The starting design is a 90-residue helical minibinder that rests its third and fourth helices against a histidine kinase from Gammaproteobacteria, possibly just one domain of that protein. All structures and binding outcomes here are computed predictions, not measurements.

Target sequence: MIIKPNPKQILLVDDDELFLKILTQYLDEAQYSYIACKDSQLAQNYLLQDPDKFFVVLSDRVMPKLHGLQLLTQMKRNALEIPLVLFSGEASKEERCEAIAQGVYDFFYKPISKELLFALLKKIKKQLL

Starting binder: MLSNKEKANELAERLVEAYLSGDPSKIGEAFQAVLKEALKDPEVGEGIQERIKEIGYANPKDLPKIYKAYQDIKFIRRNREKLKKKLAKN

Folding the sequences together gives this model.
């Protein structure tokens, strides 16, 4: 009997429509599966209801309703060990260092290059095996 | 005579073209023009942002460079009141 689990997905969380377009174009090219959310509360609901579906969360740092670090806090409270990567158009060195210290897997300034995005995703998939 | 929409479109296209050219001088000049008009009239600022978004969707190969123009107008609009006060002092 061959049991082939569905590949785990990427959860994209950002209300920046154009940055989501950049990311989804890259992910489509590399044939990654993803769910894109513009609403951070909806993203939290996905994570709480079906956490095993995702291998990484790619999230904006600053969002309406729920910021990326608040999302990380909620994931920790619910014992979700999914890596969270933050993206920001603007952040101080101190803000970046604080995010890493709080347990963000990695931090990038927008926009990210295709090469860096693919390297990041490959690294995370290897570490989850 | 240019309507607010026509003015916004022209400024958006100028900023995008500047970023596509990669010329720092053209980028600087286009940014200053956008800054001036977006601070003067929020409806022009909104129009600039919407037009850049349209250009980005229509031009996927150039989207990373177009995104830089989009970040500029978002920054100006988010900081409009602070920027107006800072420029009035000087």
């Amino acid at each position: 009997m061959i049991i082939k689990p569905n590949p785990k997905q990427i959860l994209l969380v950002d209300d920046d429509e154009l940055f989501l377009k950049i990311l989804t174009q890259y992910l489509d090219e590399a044939q990654y599966s993803y769910i894109a959310c513009k609403d951070s509360q909806l993203a939290q609901n996905y994570l709480l209801q079906d956490p095993d579906k995702f291998f990484v969360v790619l999230s904006d740092r600053v969002m309406p309703k729920l910021h990326g670090l608040q999302l990380l806090t909620q994931m920790k409270r619910n014992a979700l060990e999914i890596p969270l990567v933050l993206f920001s158009g603007e952040a101080s060195k101190e803000e970046r260092c604080e995010a890493i210290a709080q347990g963000v897997y990695d931090f990038f300034y927008k926009p990210i290059s295709k090469e860096l995005l693919f390297a990041l995703l490959k690294k995370i998939k290897k570490q989850l095996l | 005579m240019l309507s607010n929409k026509e003015k916004a479109n022209e400024l958006a296209e100028r900023l995008v073209e500047a970023y596509l050219s990669g010329d720092p001088s053209k980028i600087g000049e286009a940014f200053q023009a956008v800054l001036k008009e977006a601070l003067k009239d929020p409806e022009v600022g909104e129009g600039i942002q919407e037009r850049i978004k349209e250009i980005g969707y229509a031009n996927p190969k150039d989207l990373p460079k177009i995104y830089k123009a989009y970040q500029d107008i978002k920054f100006i609009r988010r900081n409009r009141e602070k920027l107006k006060k800072k420029l009035a002092k000087n």

The binder's Tyr67 is at the centre, hydrogen bonding to target Asp16 and nestling among Leu18, Phe19, Ile22, Lys110 and Pro111. Binder residues Lys53, Tyr57, Leu63 and Tyr70 also gather around target Leu18. Two salt bridges flank this patch: binder Lys53 to target Glu17, and binder Lys74 to target Asp16. Each candidate is made from the current lead, the best design so far, and compared with it.

## Candidate 1: positions 53 and 67

Lys53→Phe/Tyr67→His ranks far worse than the starting design. The binder can no longer be placed reliably, so only the old contacts offer clues. Phenylalanine cannot form the salt bridge to target Glu17, and histidine is smaller and more polar than the tyrosine lying against target Leu18, Phe19 and Ile22. Either change could be responsible.

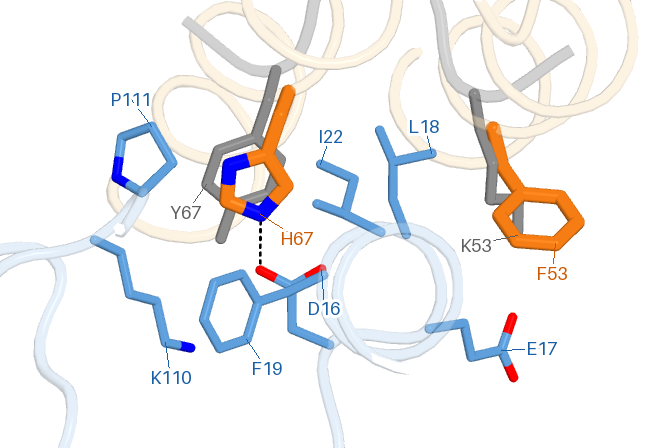
Binder Lys53→Phe/Tyr67→His near target Asp16, Glu17, Leu18 and Phe19, with old side chains gray, new ones orange and target residues blue. Here and below, any dashes link polar atoms that lie close in one sampled model; some don't hold up in repeat predictions, and the text doesn't count them.

## Candidate 2: positions 63 and 70

Leu63→Asp/Tyr70→Ile is a much poorer predicted binder, with no dependable docking arrangement. Both positions lie on helix 4, where Leu63 covers target Leu18, Lys21 and Ile22 and Tyr70 leans on Leu18. Burying a carboxylate against that largely greasy surface is probably costly, though losing the aromatic ring may also matter.

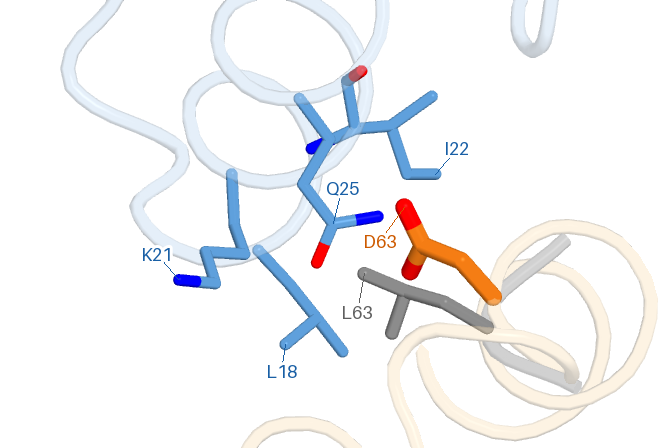
Binder Leu63→Asp, laid onto the earlier pose, beside target Leu18, Lys21, Ile22 and Gln25.

## Candidate 3: positions 60 and 74

Pro60→Tyr/Lys74→Tyr is inferior by the score, and its placement is uncertain. In the current lead, the loop residue Pro60 only grazes target Gln25, while Lys74 on helix 4 pairs with target Asp16. The substitutions remove both a backbone restraint and a complementary charge, and their effects cannot be separated.

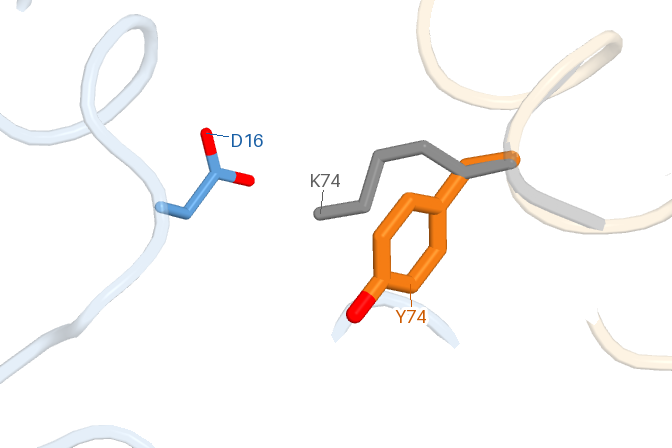
Binder Lys74→Tyr, overlaid on the earlier pose, next to target Asp16.

## Candidate 4: position 63

Leu63→Lys alone ranks far worse and leaves no trustworthy model of the complex. Lysine trades a branched hydrocarbon for a flexible, charged chain beside target Leu18, Ile22 and the similarly charged Lys21. Together with the earlier aspartate variant, this suggests the site favors a nonpolar side chain over either charge.

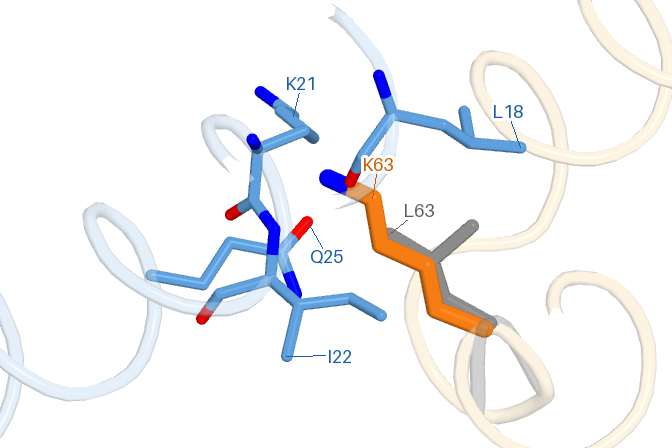
Binder Leu63→Lys, superimposed on the earlier pose, with target Leu18, Lys21, Ile22 and Gln25.

## Candidate 5: position 70

Tyr70→Arg gives a poorer predicted binder, so the starting design remains the current lead. The variant's binding geometry is unresolved. Although target Asp16 is nearby to attract an arginine, the tyrosine ring probably makes a more suitable cover for target Leu18.

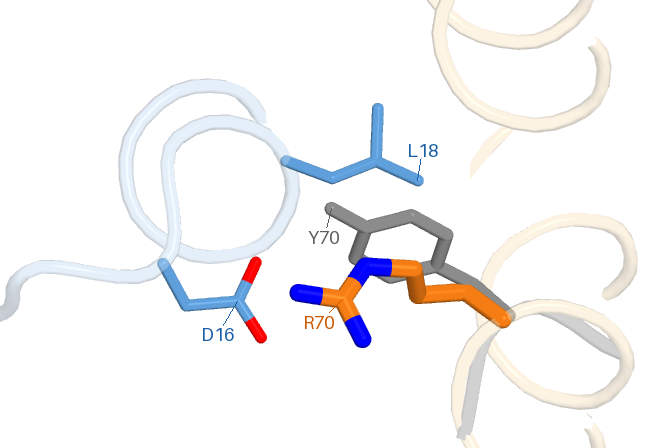
Binder Tyr70→Arg beside target Asp16 and Leu18.

## Candidate 6: positions 57 and 71

Tyr57→Thr/Gln71→Arg ranks far better, and both substitutions carry forward. On helix 4, Gln71 only skims target Gly89, Lys110 and Pro111, whereas arginine lies against Gly89 and Tyr109 and hydrogen bonds to the Lys110 backbone. Binder Asn79 also gains a hydrogen bond to target Glu90.

On helix 3, the smaller Thr57 gives up most of the tyrosine's contact with target Leu18 and Lys21. Arginine's reach and hydrogen bond donors offer a plausible explanation for the gain, but neither substitution is tested alone.

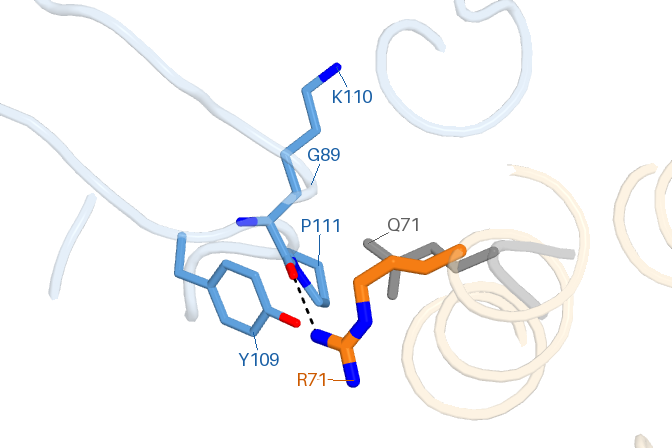
Binder Gln71→Arg with target Gly89, Tyr109, Lys110 and Pro111.

## Candidate 7: positions 70 and 71

By the score, Tyr70→Trp/Arg71→Gln is far inferior to the new current lead. Tryptophan adds a hydrogen bond to target Asp16 and touches Glu17 as well as Leu18. Glutamine, however, loses the target's Tyr109 and the bond to its Lys110 backbone. Binder Leu63 also lets go of target Leu18 and Lys21, and binder Phe75 of target Glu90. The local gains apparently cannot repay these wider losses.

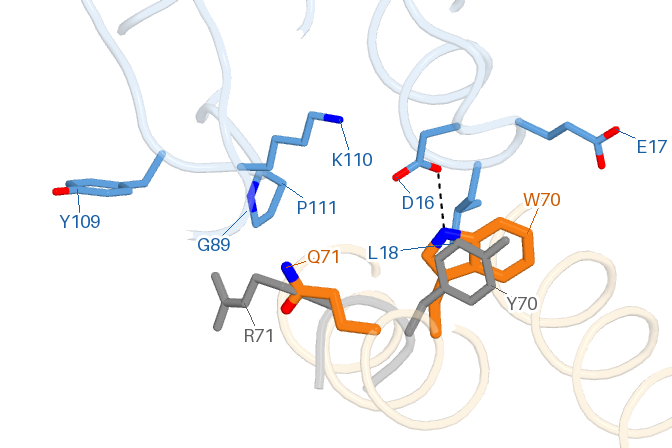
Binder Tyr70→Trp/Arg71→Gln among target Asp16, Glu17, Leu18, Gly89, Tyr109 and Lys110.

## Candidate 8: positions 56 and 67

Gly56→Met/Tyr67→Asp ranks much worse, and no reliable bound arrangement emerges. Aspartate removes the binder's central ring and puts a negative charge near target Asp16, which likely repels it. On helix 3, Gly56 just brushes target Leu18, so methionine there might add crowding.

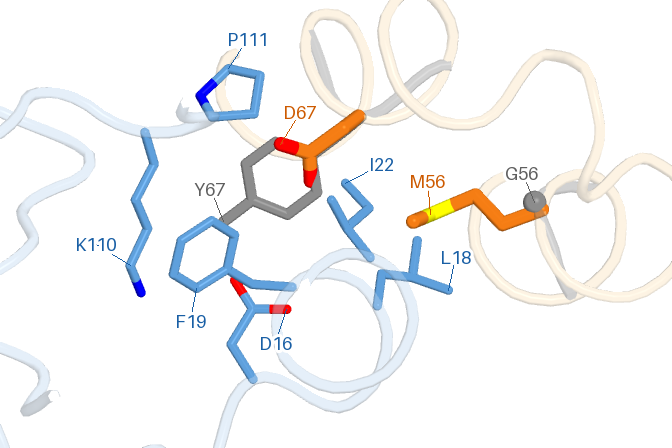
Binder Gly56→Met/Tyr67→Asp, laid onto the earlier pose, with target Asp16, Leu18, Phe19 and Ile22.

## Candidate 9: position 75

Phe75→Tyr ranks about level with the current lead and is not kept. Either ring on helix 4 rests against target Glu90, and the added hydroxyl finds no new hydrogen bond across the interface. Binder Lys53 loses some packing against target Glu17, with little apparent consequence.

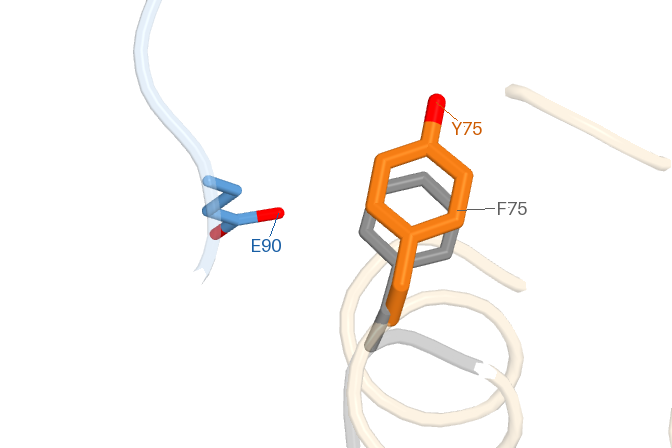
Binder Phe75→Tyr next to target Glu90.

## Candidate 10: positions 64 and 70

Pro64→Val/Tyr70→Arg is a far poorer predicted binder. Valine settles against target Ile22, which proline only grazes, and arginine forms a salt bridge with target Asp16 while still touching Leu18. Backbone hydrogen bonds also appear from binder Thr57 and Pro60 to target Lys21 and Gln25, respectively. However, binder Lys53 loses its hold on target Glu17 and Leu18, salt bridge included, which may outweigh those additions.

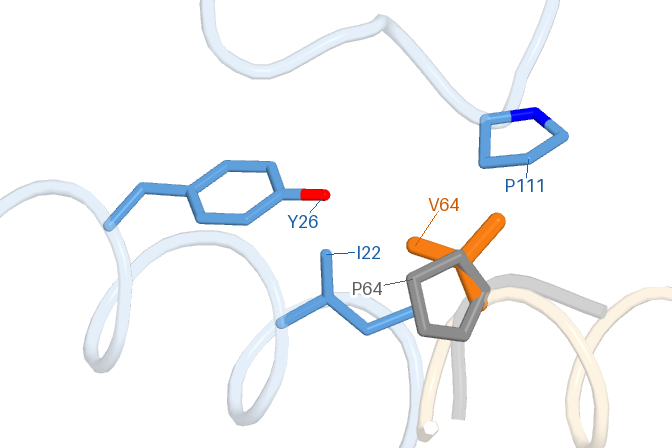
Binder Pro64→Val near target Ile22, Tyr26 and Pro111.

## Candidate 11: position 70

Tyr70→Arg, now tried alone on the current lead, ranks worse. Arginine again pairs with target Asp16 and touches Leu18, but binder Lys53 slips off that leucine. The extra salt bridge may be worth little because binder Lys74 already serves Asp16. The drop is smaller than in the previous candidate, suggesting that Val64 adds a cost there.

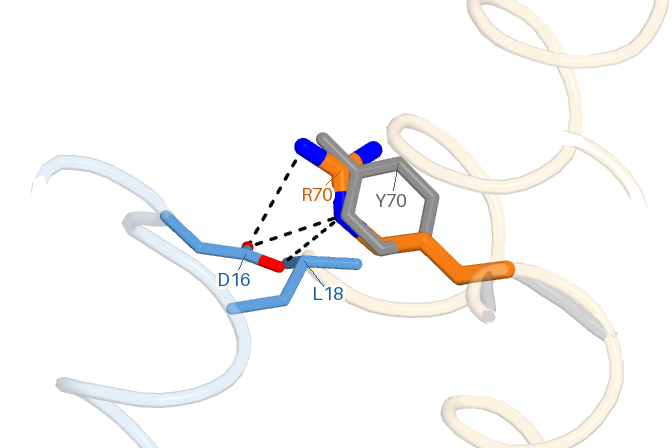
Binder Tyr70→Arg with target Asp16 and Leu18.

## Candidate 12: position 80

Arg80→Pro is superior by the score and joins the current lead. This position in helix 5 makes no lasting contact with the target before or after, so contacts do not explain the result. Proline might steady the backbone where the helix leaves the preceding loop, but that is conjecture.

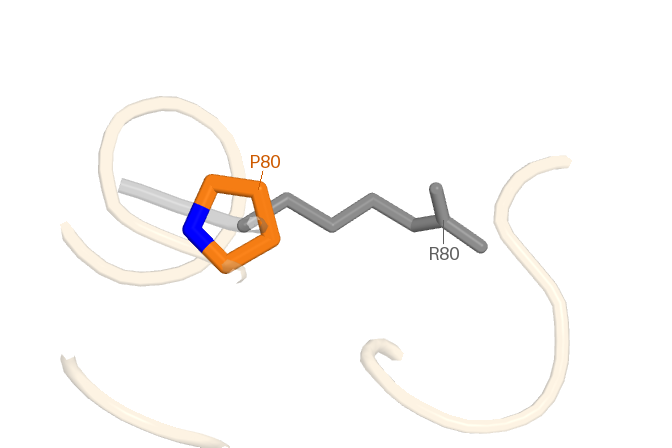
Binder Arg80→Pro, with no target residue close enough to be drawn.

## Candidate 13: positions 64 and 79

Pro64→Tyr/Asn79→His yields a better predicted binder and becomes the current lead. Early in helix 4, proline makes only glancing contact with target Ile22, Tyr26 and Pro111, while tyrosine spreads along the target loop at Pro111, Ile112 and Ser113. In the binder loop after that helix, histidine keeps asparagine's hydrogen bond to target Glu90 and adds packing against it. Both rings plausibly extend the covered surface, so either or both may contribute.

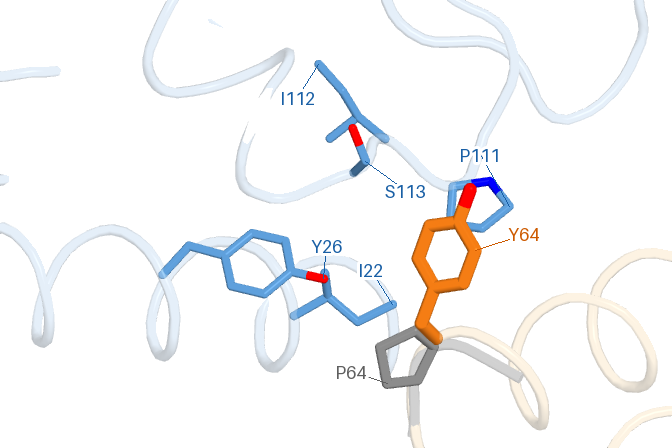
Binder Pro64→Tyr with target Ile22, Tyr26, Pro111, Ile112 and Ser113.

## Candidate 14: positions 53 and 67

With Lys53→Met/Tyr67→Phe, the design ranks far worse. Methionine still touches target Leu18 but loses Glu17 and its salt bridge. Phenylalanine retains most of the tyrosine's neighbours, yet lacks the hydroxyl that bonds to target Asp16 and no longer reaches Ile22. Since both replacements roughly preserve size, the missing polar interactions are the likely cause, though their shares are unknown.

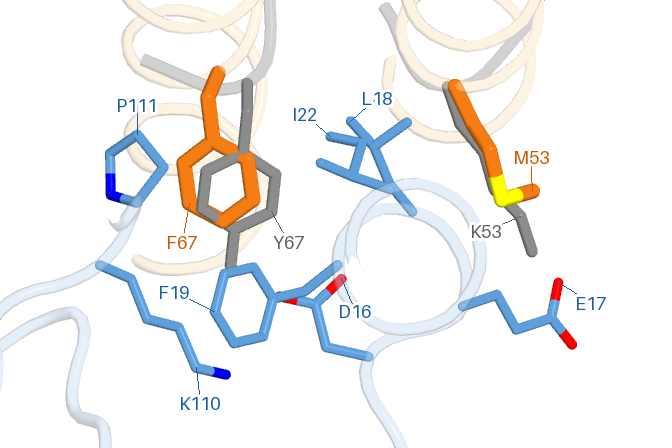
Binder Lys53→Met/Tyr67→Phe near target Asp16, Glu17, Leu18, Phe19 and Ile22.

## Candidate 15: positions 52 and 60

Ile52→Val/Pro60→Val proves greatly inferior by the score. Ile52 on helix 3 lightly touches target Leu18, Pro60 skims target Lys21 and Gln25, and neither valine keeps a steady contact. The binder shifts, taking its Lys53 and Leu63 off target Leu18 and its Arg71 off target Gly89. One or both original residues may therefore support the shape that positions the interface.

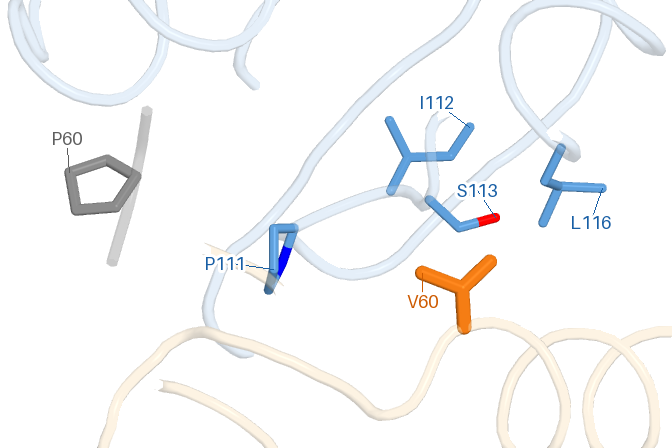
Binder Pro60→Val, with the old binder laid onto the new pose, and target Pro111, Ile112, Ser113 and Leu116.

## Candidate 16: positions 67 and 71

Tyr67→Trp/Arg71→Val makes a much poorer predicted binder, whose position on the target is unclear. Tryptophan may be too bulky for the tyrosine's niche and cannot present the same hydroxyl to target Asp16. Valine has neither arginine's reach toward target Tyr109 nor a side-chain donor for the Lys110 backbone.

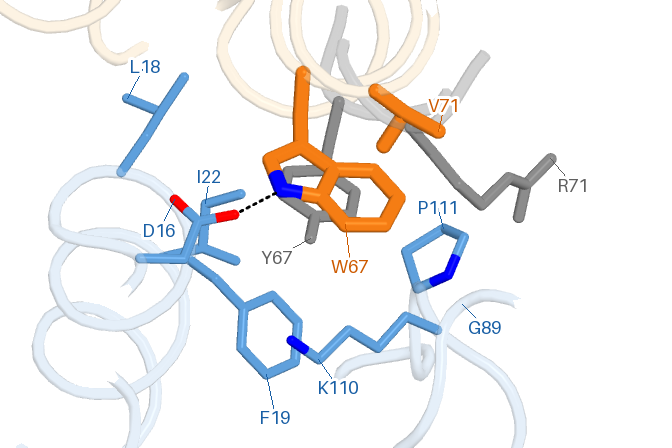
Binder Tyr67→Trp/Arg71→Val among target Asp16, Leu18, Phe19, Gly89, Lys110 and Pro111.

## Candidate 17: positions 64 and 79

Tyr64→Met/His79→Asn ranks far worse than the current lead. Methionine contacts target Ile22 and Pro111 but leaves Ile112 and Ser113. Asparagine retains the hydrogen bond to target Glu90 without histidine's packing. This supports the value of the two rings as a pair, again without separating them.

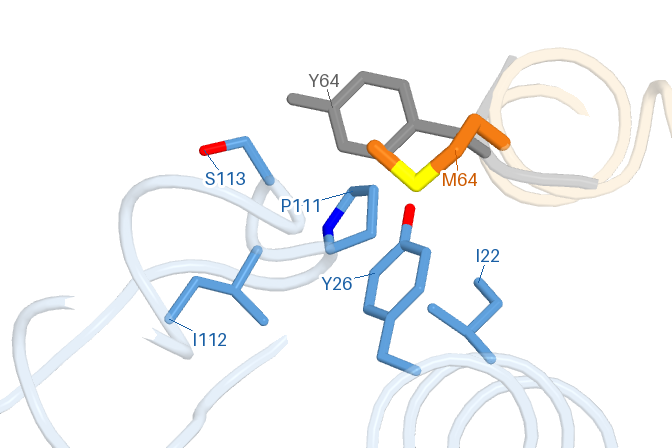
Binder Tyr64→Met beside target Ile22, Tyr26, Pro111, Ile112 and Ser113.

## The final design and what the predictions favor

The best design overall is candidate 13, which carries Tyr57→Thr/Pro64→Tyr/Gln71→Arg/Asn79→His/Arg80→Pro. It ranks far better than the start, and its interface is predicted with confidence.

Final binder: MLSNKEKANELAERLVEAYLSGDPSKIGEAFQAVLKEALKDPEVGEGIQERIKEIGTANPKDLYKIYKAYRDIKFIRRHPEKLKKKLAKN

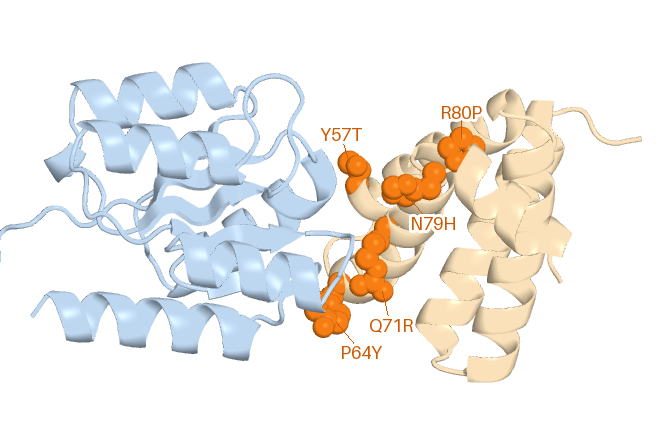
The whole final complex, with the target pale blue, the binder pale orange and side chains that differ from the start as orange spheres.

The predictions favor a nonpolar cover over target Leu18, Phe19 and Ile22, bordered by well-placed polar partners. On the binder, that means leucine at 63, tyrosine at 70, and a tyrosine at 67 whose hydroxyl reaches target Asp16. Lysines at binder positions 53 and 74 supply the positive charges for target Glu17 and Asp16.

The better-ranked designs also reach the neighbouring target loops. Binder Arg71 provides a long hydrogen bond donor for the target's Lys110 backbone, and binder Tyr64 lays a ring along target Pro111 to Ser113. Target Glu90 is met by binder His79 and an aromatic residue at 75, either phenylalanine or tyrosine. Evidence for positions 64, 71 and 79 comes from paired substitutions, as does that for 53, 67 and 74. Away from the contacts, proline is favored at binder position 80.

The clearest things to avoid in the binder are a charge at 63 and arginine at 70. Candidates that replace Tyr67, Arg71, either salt-bridging lysine, or Ile52 and Pro60 also rank worse. Above all, the predictions favor added contacts that leave the existing cover on target Leu18 by binder Lys53, Leu63, Tyr67 and Tyr70 in place.